The surface that the binder covers on its target, an S-protein homolog from the IRL clade, is a face of β-strands together with the neighbouring loops and the C-terminal tail. It mixes aromatic and aliphatic side chains with several lysines. The binder, a helical miniprotein of 75 residues, lays its long first helix across this face.

Target sequence: MIVFVSFDKGTFAFESREDFSINPKVHVVITNGLDAPTTSKNITVHCKSKDDDLGFHTLMFGESWDFTFRPLVFPRWQETLFFCSFTWPKDPLLHYLDVYNQKKDECIECLWKITSKGGCKYNSNLKKYDVCVPWKSVQVVGANNSSKI

Starting binder sequence: MDESDKIYQLYLQAQDEIFMDYYFEARREAESGDLYDEDKDDDLIAQAFAFAANNDEFRKYLEELEKKLKEAEEQ

Modelled complex:
């Protein structure tokens, strides 16, 4: 029992310094900031990477959802990307945003506030959500029947 | 939540799920070939969405989903 040091405990202890490894853990936080003049709206978020599907999460105004991951170390051309969709009631569009792209992002805590015009990322230097990216948007099939092909 | 909202939510989720698979594959392929242009990502998104919408199995799934929702509504 003390001996479970034996199997891999000592070895794993030497390798447990993943915190200074090539890629530290990244924490992404997505907050619903979708504020209508008279009514706040729920949003539904769906995030996916190549290897992970994080499912659908519905957030009330001011509510947050978060996840953690360790960015890929190798190979470089398959760097980690989390691509997310955002939908809310009475809007016929699927809205999309890269919430983490290893080629561009250097944040360890990547904080996003979602607005009607896009996502705004927290700037830790200014302590403000002032790095904004407009939506990538597409019409929902069946709502407008925009495709016959 | 009323039944129309439930149908809409399931419809969005089904479309989103299939679309994300097509989009991710297409994006990674373009990036590996050094052809990805972030200024034209809207075109790539629209193309992936069109592929998902033309999937016969997907369309049949949506029909079954609507049938199930109507049956649940009647109970």
């Amino acid at each position: 029992m003390i001996v479970f040091v034996s199997f891999d405990k000592g070895t794993f202890a030497f390798e447990s310094r993943e915190d200074f490894s090539i890629n530290p853990k990244v924490h992404v936080v997505i907050t619903n900031g979708l504020d209508a003049p008279t009514t706040s709206k729920n949003i539904t978020v769906h995030c996916k990477s190549k290897d992970d599907d994080l499912g659908f999460h519905t957030l009330m105004f001011g509510e947050s959802w978060d996840f953690t991951f360790r960015p890929l170390v190798f190979p470089r051309w398959q760097e980690t990307l989390f691509f997310c969709s955002f939908t809310w009631p009475k809007d016929p569009l699927l809205h999309y945003l890269d919430v983490y792209n290893q080629k561009k992002d250097e944040c360890i805590e990547c904080l996003w506030k979602i607005t009607s015009k896009g996502g705004c990322k927290y700037n830790s230097n200014l302590k403000k959500y002032d790095v904004c990216v407009p939506w990538k948007s597409v019409q929902v099939v069946g709502a407008n029947n925009s495709s016959k092909i | 939540m009323d039944e129309s909202d439930k149908i809409y939510q399931l419809y969005l989720q089904a479309q989103d799920e299939i679309f994300m698979d097509y989009y991710f594959e297409a994006r990674r392929e373009a990036e590996s070939g050094d052809l990805y242009d972030e200024d034209k990502d809207d075109d790539l998104i629209a193309q992936a969405f069109a592929f998902a919408a033309n999937n016969d199995e997907f369309r049949k799934y949506l029909e079954e989903l609507e049938k199930k929702l109507k049956e649940a509504e009647e109970q």

All structures here, and all verdicts on whether a change helps binding, come from computation rather than measurement. Changes are always in the binder, and each design is built from and compared with the best design so far.

## Design 1: positions 8 and 13

Tyr8Arg + Gln13Ala alters two residues of helix 1: the tyrosine hydrogen-bonds to the backbone of target Asp91, and the glutamine lies against target Phe56. The pair is predicted to weaken binding. Ala13 still reaches Phe56, but Arg8 loses the hydrogen bond and only grazes target Lys90, probably a poor neighbour for another positive charge.

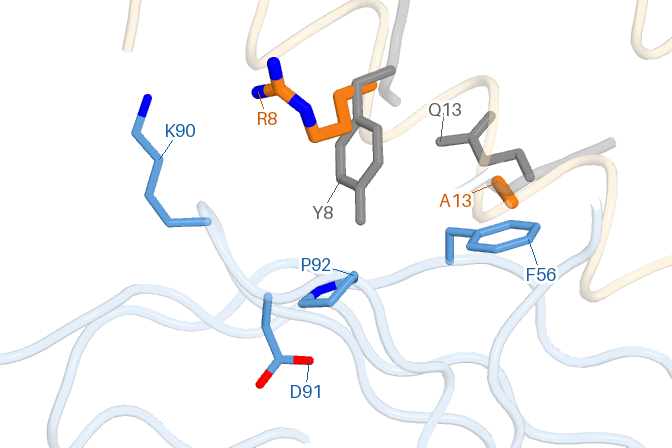
Tyr8Arg + Gln13Ala near target Phe56, Lys90 and Asp91, with old side chains gray, new ones orange and target residues blue. In every panel, a dashed line is a polar contact in that particular model; the discussion ignores those that don't recur across predictions.

## Design 2: positions 16 and 49

In Asp16Asn + Phe49Tyr, the aspartate hydrogen-bonds to target His46 and Ser85, while the phenylalanine, in helix 3, rests on target Val138, Gln139 and Val141. The result is a poorer predicted binder. Asn16 keeps both bonds, but Tyr49 finds no stable partner and binder Tyr11 and Leu12 lose tail contacts, suggesting a looser hold on the tail.

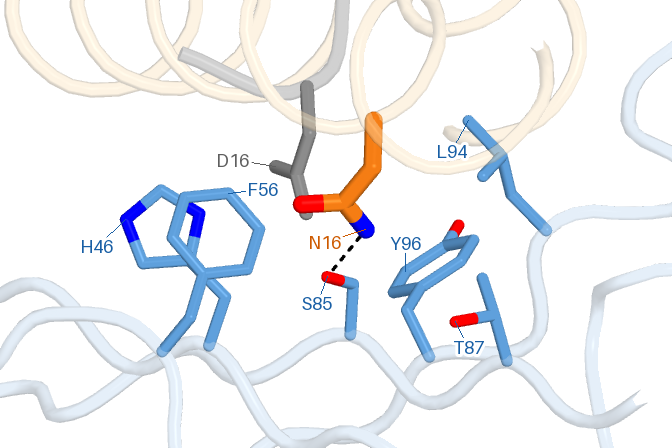
Asp16Asn near target His46, Phe56 and Ser85.

## Design 3: positions 16, 28 and 31

Asp16Asn + Arg28Lys + Glu31Lys repeats the change facing target His46 and Ser85, swaps an arginine with no lasting contact, and reverses a loop charge that brushes target Lys103. Binding is predicted to weaken greatly, and no reliable complex emerges. Repulsion between binder Lys31 and target Lys103 is one possible cause.

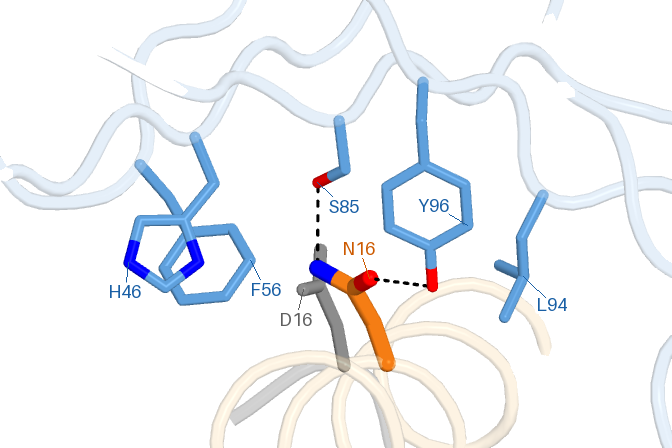
Asp16Asn with target His46, Phe56 and Ser85.

## Design 4: positions 11, 12, 23 and 54

Tyr11Phe + Leu12Gln + Tyr23Phe + Asn54Gln changes three contacting residues and the unengaged Asn54. Tyr11 lies along target Val140 to Gly142, Leu12 on target Thr87, Leu94 and Val140, and Tyr23 on target Phe83. The set is predicted to be harmful, and the binder's placement becomes uncertain. Polar Gln12 may suit leucine's largely nonpolar site poorly.

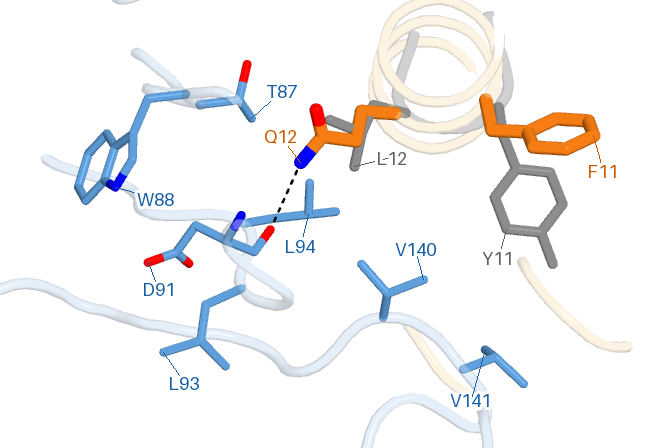
Leu12Gln and Tyr11Phe near target Thr87, Leu94, Val140 and Val141.

## Design 5: positions 21, 27, 31 and 54

Asp21Phe + Arg27Glu + Glu31Met + Asn54Leu replaces the salt-bridge partners of target Lys48 (Asp21) and Asp98 (Arg27), along with two peripheral residues. A much weaker binder is expected, with no dependable model of the complex. Facing target Asp98 with another acid plausibly contributes.

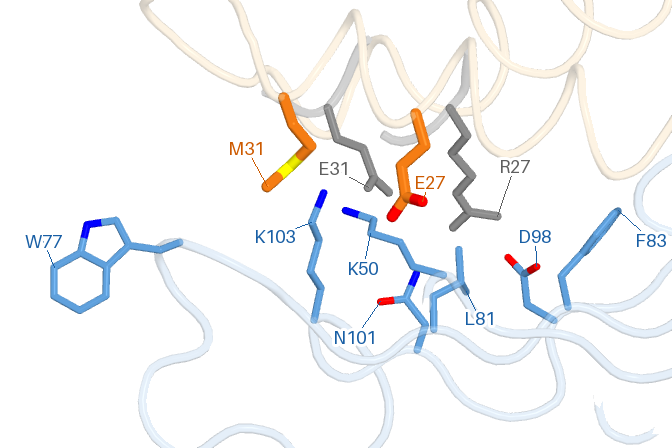
Arg27Glu and Glu31Met near target Leu81, Asp98 and Lys103.

## Design 6: positions 19 and 41

Phe19Leu + Asp41Tyr removes a ring lying on target Tyr96 and a helix 3 salt bridge to target Lys136. This is predicted to weaken binding and leaves the binding mode unresolved. Tyrosine's bulk and lack of charge at 41 may matter, but no contacts are available to show it.

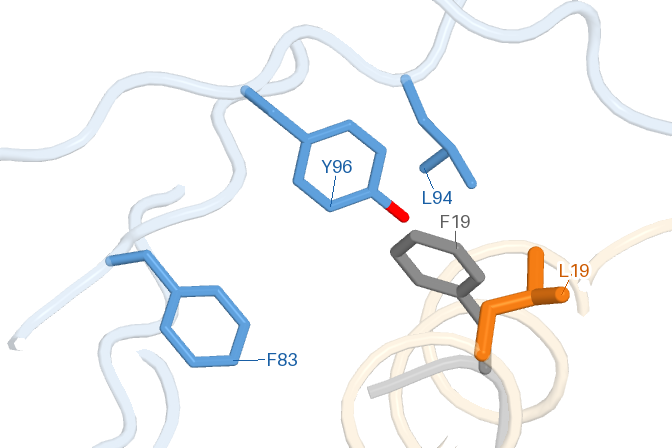
Phe19Leu near target Phe83, Leu94 and Tyr96.

## Design 7: positions 21, 24 and 38

Asp21Glu + Phe24Arg + Glu38Gln alters the acids paired with target Lys48 and Lys104, and a ring nestled among target Lys48, Ser49, Lys50, Leu81 and Phe83. The combination is predicted to be very harmful and gives no trustworthy placement. Arg24 is the likeliest cause, since it trades broad nonpolar packing for a positive charge between two lysines.

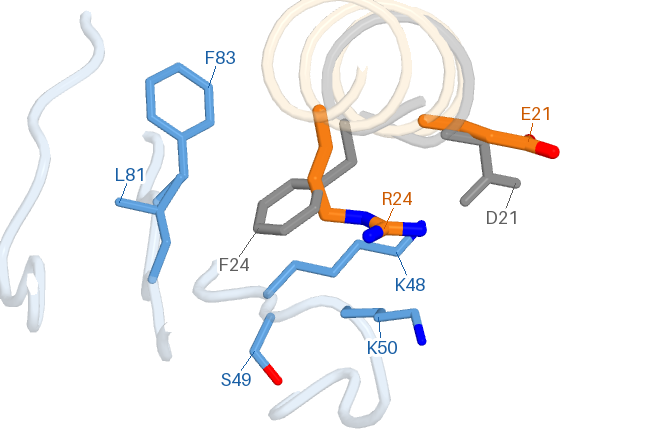
Phe24Arg and Asp21Glu near target Lys48, Lys50, Leu81 and Phe83.

## Design 8: positions 62 and 66

Leu62Lys + Glu66Lys changes two helix 4 residues that make no consistent contact with the target. This is a better predicted binder and becomes the best design so far. Both lysines lie against target Ile149, and Lys66 also meets Ser146. Binder Tyr8 gains target Pro92 and Ile149, while Tyr11 and Leu12 release target Val141 and Val140. The tail apparently settles into a new position against helices 1 and 4.

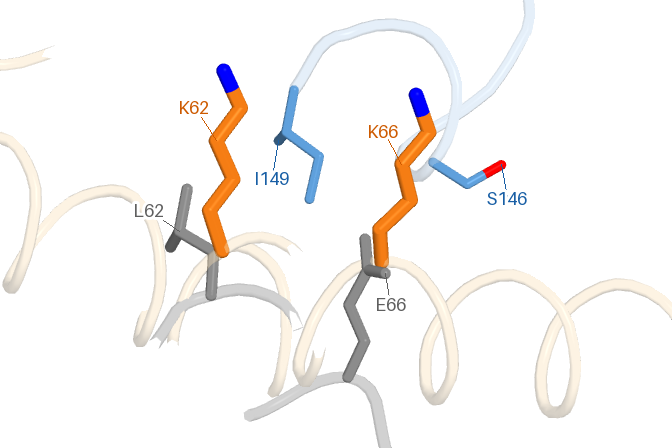
Glu66Lys and Leu62Lys with target Ser146 and Ile149, the old binder laid onto the new pose.

## Design 9: positions 3, 16, 17 and 19

Glu3Lys + Asp16Ser + Glu17Ile + Phe19Val lies entirely in helix 1. Glu3 is free of the target, Asp16 bonds to target His46 and Ser85, Glu17 touches target Phe56, and Phe19 touches target Tyr96. The set is predicted to strengthen binding and is carried forward. Ser16 keeps both hydrogen bonds, and Ile17 offers Phe56 a nonpolar partner. Lys3 and Val19 make no stable contact, but binder Ile45 now reaches Tyr96. Shedding two charges beside an aromatic ring may outweigh the loss of binder Asp21's salt bridge.

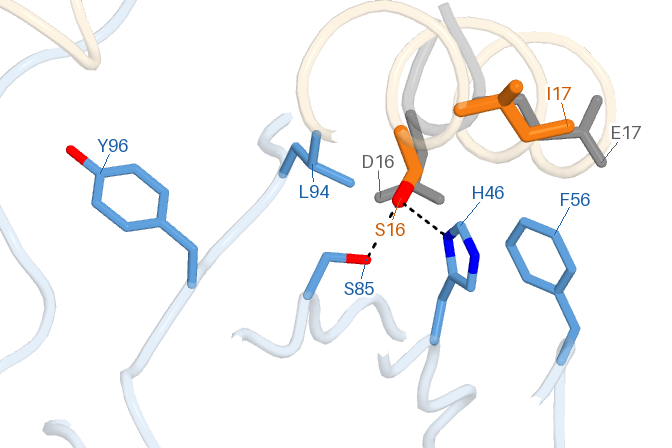
Asp16Ser and Glu17Ile with target His46, Phe56 and Ser85.

## Design 10: positions 31 and 38

Glu31Asp + Glu38Gln shortens an acid that skims target Trp77 and neutralises one paired with target Lys104. The design is expected to be a weaker binder. Asp31 makes only glancing contact with target Lys103, as does Gln38 with Lys104 and Lys136. The lost salt bridge may be responsible, although binder Lys62 also leaves target Ile149.

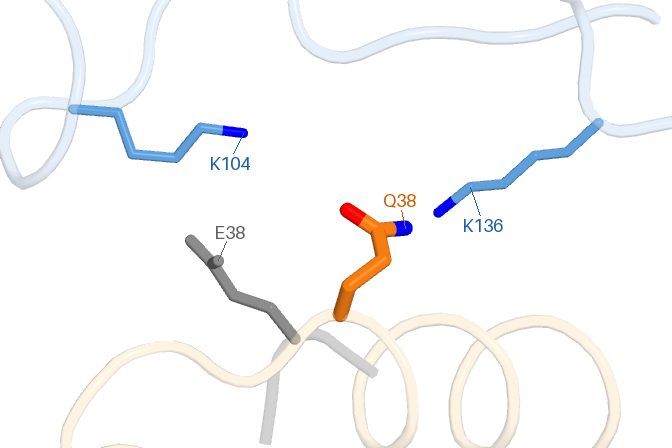
Glu38Gln near target Lys104 and Lys136.

## Design 11: positions 1, 8, 27 and 62

Met1Val + Tyr8Leu + Arg27Glu + Lys62Arg changes residues resting on target Pro89 (Met1), Leu81 (Arg27) and Ile149 (Lys62), plus the tyrosine bridging target Pro92, Lys148 and Ile149. Predicted binding falls sharply, and the binder shifts. Val1 and Arg62 disengage, Glu27 scarcely reaches Leu81, and Leu8 retains only Pro92. Leucine cannot make tyrosine's backbone hydrogen bonds, which probably loosens the tail.

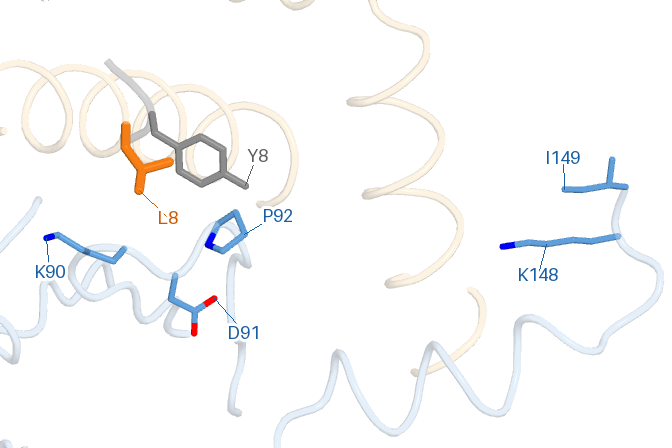
Tyr8Leu near target Pro92, Lys148 and Ile149.

## Design 12: positions 17, 28, 36 and 49

In Ile17Gln + Arg28Glu + Tyr36Phe + Phe49Glu, Ile17 touches target Phe56, Arg28 target Lys50, and Phe49 target Leu94 and Tyr96; Tyr36 has no partner. The set is predicted to be harmless but brings no gain and is not kept. Gln17 and Glu49 hydrogen-bond to target Asp53 and Tyr96 respectively, and Glu28 pairs with Lys50. New polar contacts seem to offset lost packing.

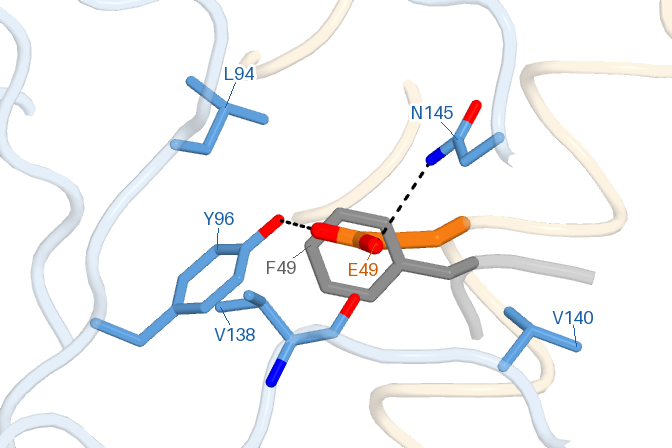
Phe49Glu near target Leu94 and Tyr96.

## Design 13: positions 13, 28 and 42

Gln13Lys + Arg28Asp + Asp42Asn alters residues lying against target Phe56, against Lys50 and just within reach of Lys136, respectively. These changes are predicted to be helpful and give the new best design so far. Lys13 and Asn42 keep the old contacts, Asp28 forms a salt bridge with Lys50, and binder Tyr36 gains target Lys103. Turning like charges into a pair is a plausible benefit, though the same pairing gave no net gain amid the other changes of design 12.

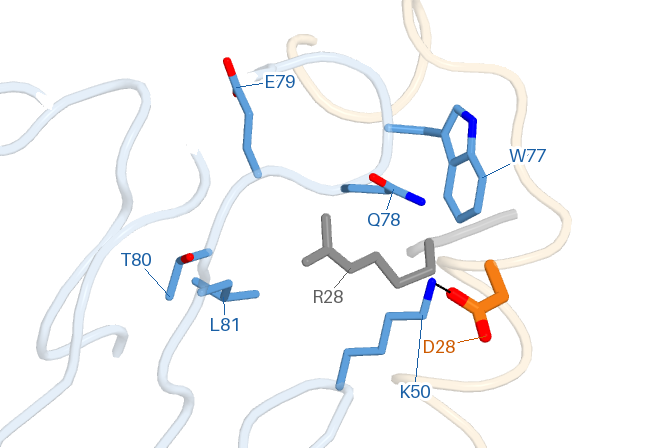
Arg28Asp with target Lys50 and nearby Trp77 and Leu81.

## Design 14: positions 11 and 15

Tyr11Met + Gln15Met replaces the helix 1 residues on target Ile149 and Leu94. The outcome is a poorer predicted binder. Met15 keeps Leu94 and adds target Val141, but Met11 leaves Ile149, and binder Ser4 and Tyr8 lose target Asn145 and Lys148. The tyrosine ring may help to position the tail's end.

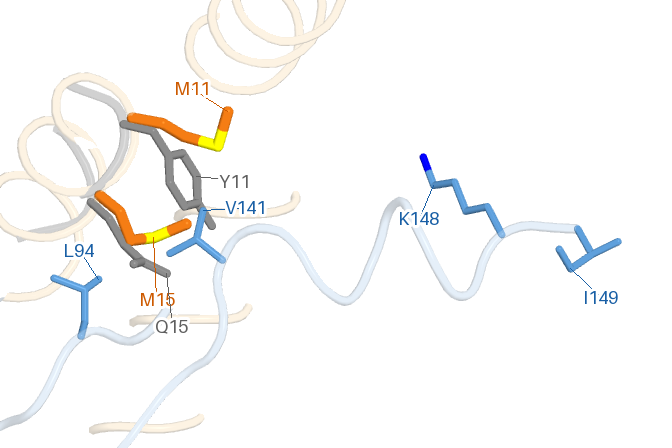
Gln15Met and Tyr11Met near target Leu94, Val141 and Ile149.

## Design 15: positions 13, 20, 49 and 66

Lys13Tyr + Met20Asn + Phe49Val + Lys66Met changes partners of target Phe56 (Lys13), Leu94 and Tyr96 (Phe49), and Ser146 (Lys66), plus the methionine spanning target His46, Lys48 and Phe83 to Ser85. A far weaker binder is expected, and the complex cannot be modelled reliably. Short, polar Asn20 probably fails to fill methionine's central site.

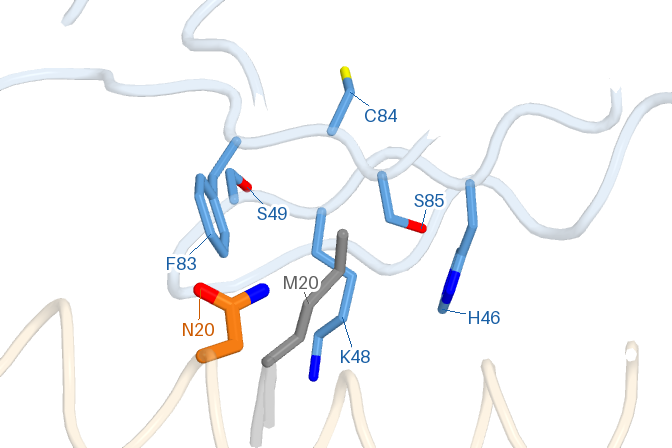
Met20Asn near target His46, Lys48, Phe83 and Ser85.

## Design 16: positions 4, 8, 27 and 62

Ser4Asn + Tyr8Arg + Arg27Ser + Lys62Glu changes three residues that hold the target's tail at Asn145, Lys148 or Ile149, and the arginine on target Leu81. It is predicted to weaken binding severely, and the binder moves. Asn4 and Ser27 lose contact, Glu62 hardly reaches the tail, and Arg8 keeps only Ile149. Several anchors seem to give way together.

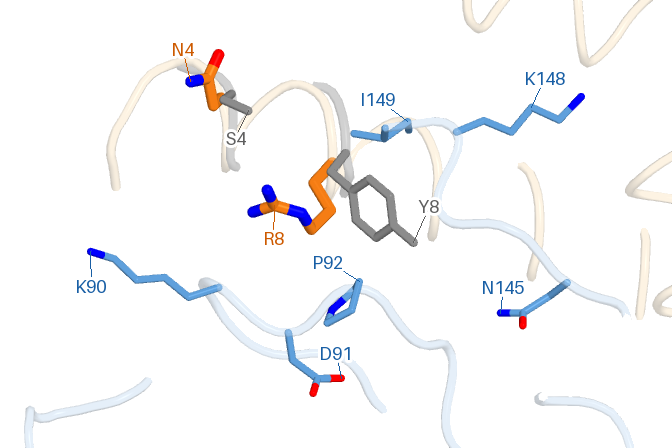
Tyr8Arg and Ser4Asn near target Pro92, Asn145, Lys148 and Ile149.

## Design 17: positions 2, 8 and 69

Asp2Glu + Tyr8Asp + Leu69Met involves the acid paired with target Lys90, the tyrosine between target Pro92 and the tail, and a helix 4 leucine on target Asn145, Ser146 and Ile149. The trio is predicted to be harmful. Glu2 preserves the salt bridge, but Met69 retains only Ile149, which Asp8 merely brushes. Aspartate appears too short to link loop and tail.

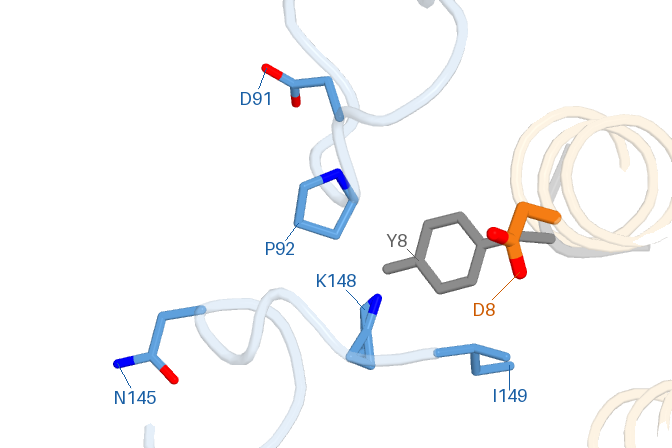
Tyr8Asp near target Pro92, Asn145, Lys148 and Ile149.

## Design 18: positions 32, 35, 66 and 69

Ser32Lys + Leu35Glu + Lys66Gln + Leu69Ile changes two helix 2 residues, of which only Leu35 grazes the target, at Trp77, and two helix 4 residues on the tail around target Ser146. Predicted binding is essentially unchanged, and the design is not kept. Gln66 and Ile69 both settle on target Ile149, although several other tail contacts lapse. Position 66 thus seems not to require a positive charge.

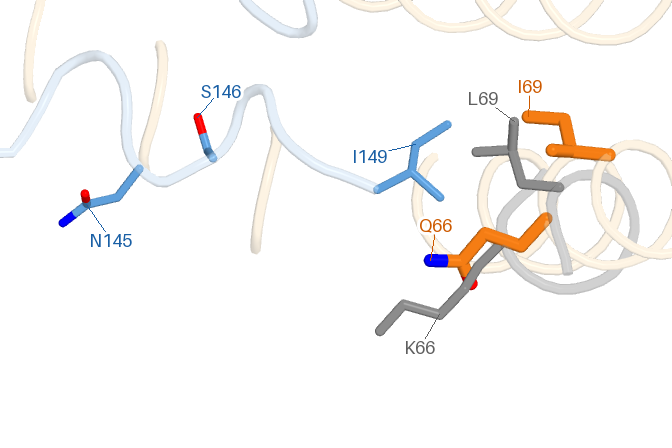
Leu69Ile and Lys66Gln near target Asn145, Ser146 and Ile149.

## Design 19: positions 9, 23 and 49

Gln9Ser + Tyr23Met + Phe49Leu replaces a hydrogen-bond partner of target Thr87, a ring on target Leu81 and Phe83, and another on target Leu94 and Tyr96. This is a much poorer predicted binder, and it sits differently on the target. Ser9 loses its bond, Met23 keeps only Phe83, and Leu49 barely reaches Tyr96. Since design 12 tolerates losing the ring at 49, the combined losses are the likelier explanation.

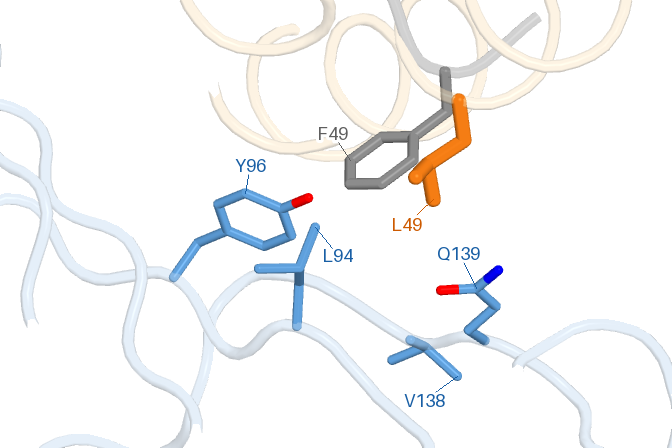
Phe49Leu near target Leu94, Tyr96 and Val138.

## What the target favors

The best design overall is design 13, which accumulates the changes of designs 8, 9 and 13. It is a far better predicted binder than the start, with a confidently modelled interface.

Final binder sequence: MDKSDKIYQLYLKAQSIIVMDYYFEARDEAESGDLYDEDKDNDLIAQAFAFAANNDEFRKYKEELKKKLKEAEEQ

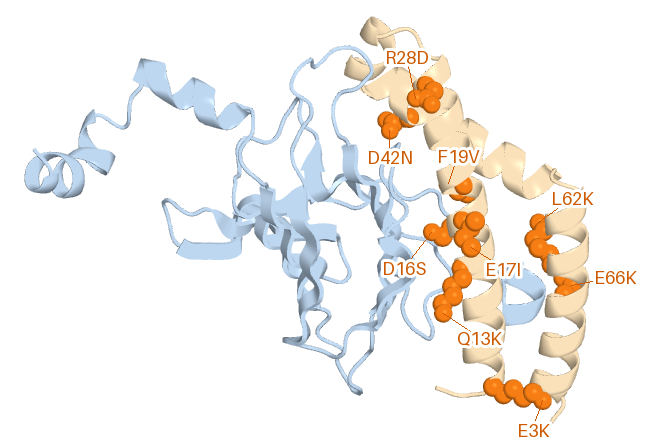
The final complex, target pale blue and binder pale orange, with side chains that differ from the start as orange spheres.

Because every design combines changes, preferences at single positions remain inferences. On the strand face, the predictions favor a long nonpolar side chain at binder position 20 and aromatic rings at 23 and 24, together covering target Lys48, Leu81 and Phe83. They also favor a small hydrogen-bonding residue at 16 for target His46 and Ser85, with nonpolar packing from 17 on target Phe56.

At the target's tail, the predictions favor tyrosines at binder positions 8 and 11, supported by long side chains at 62, 66 and 69 that reach target Ser146 or Ile149. Around the rim they favor acids facing target lysines: binder Asp2 and Asp5 for Lys90, and Asp28 for Lys50. The changes to avoid are those found only in poorer predicted binders: replacing Tyr8, putting a short polar residue at 20 or a positive charge at 24, neutralising Glu38, and making position 27 acidic.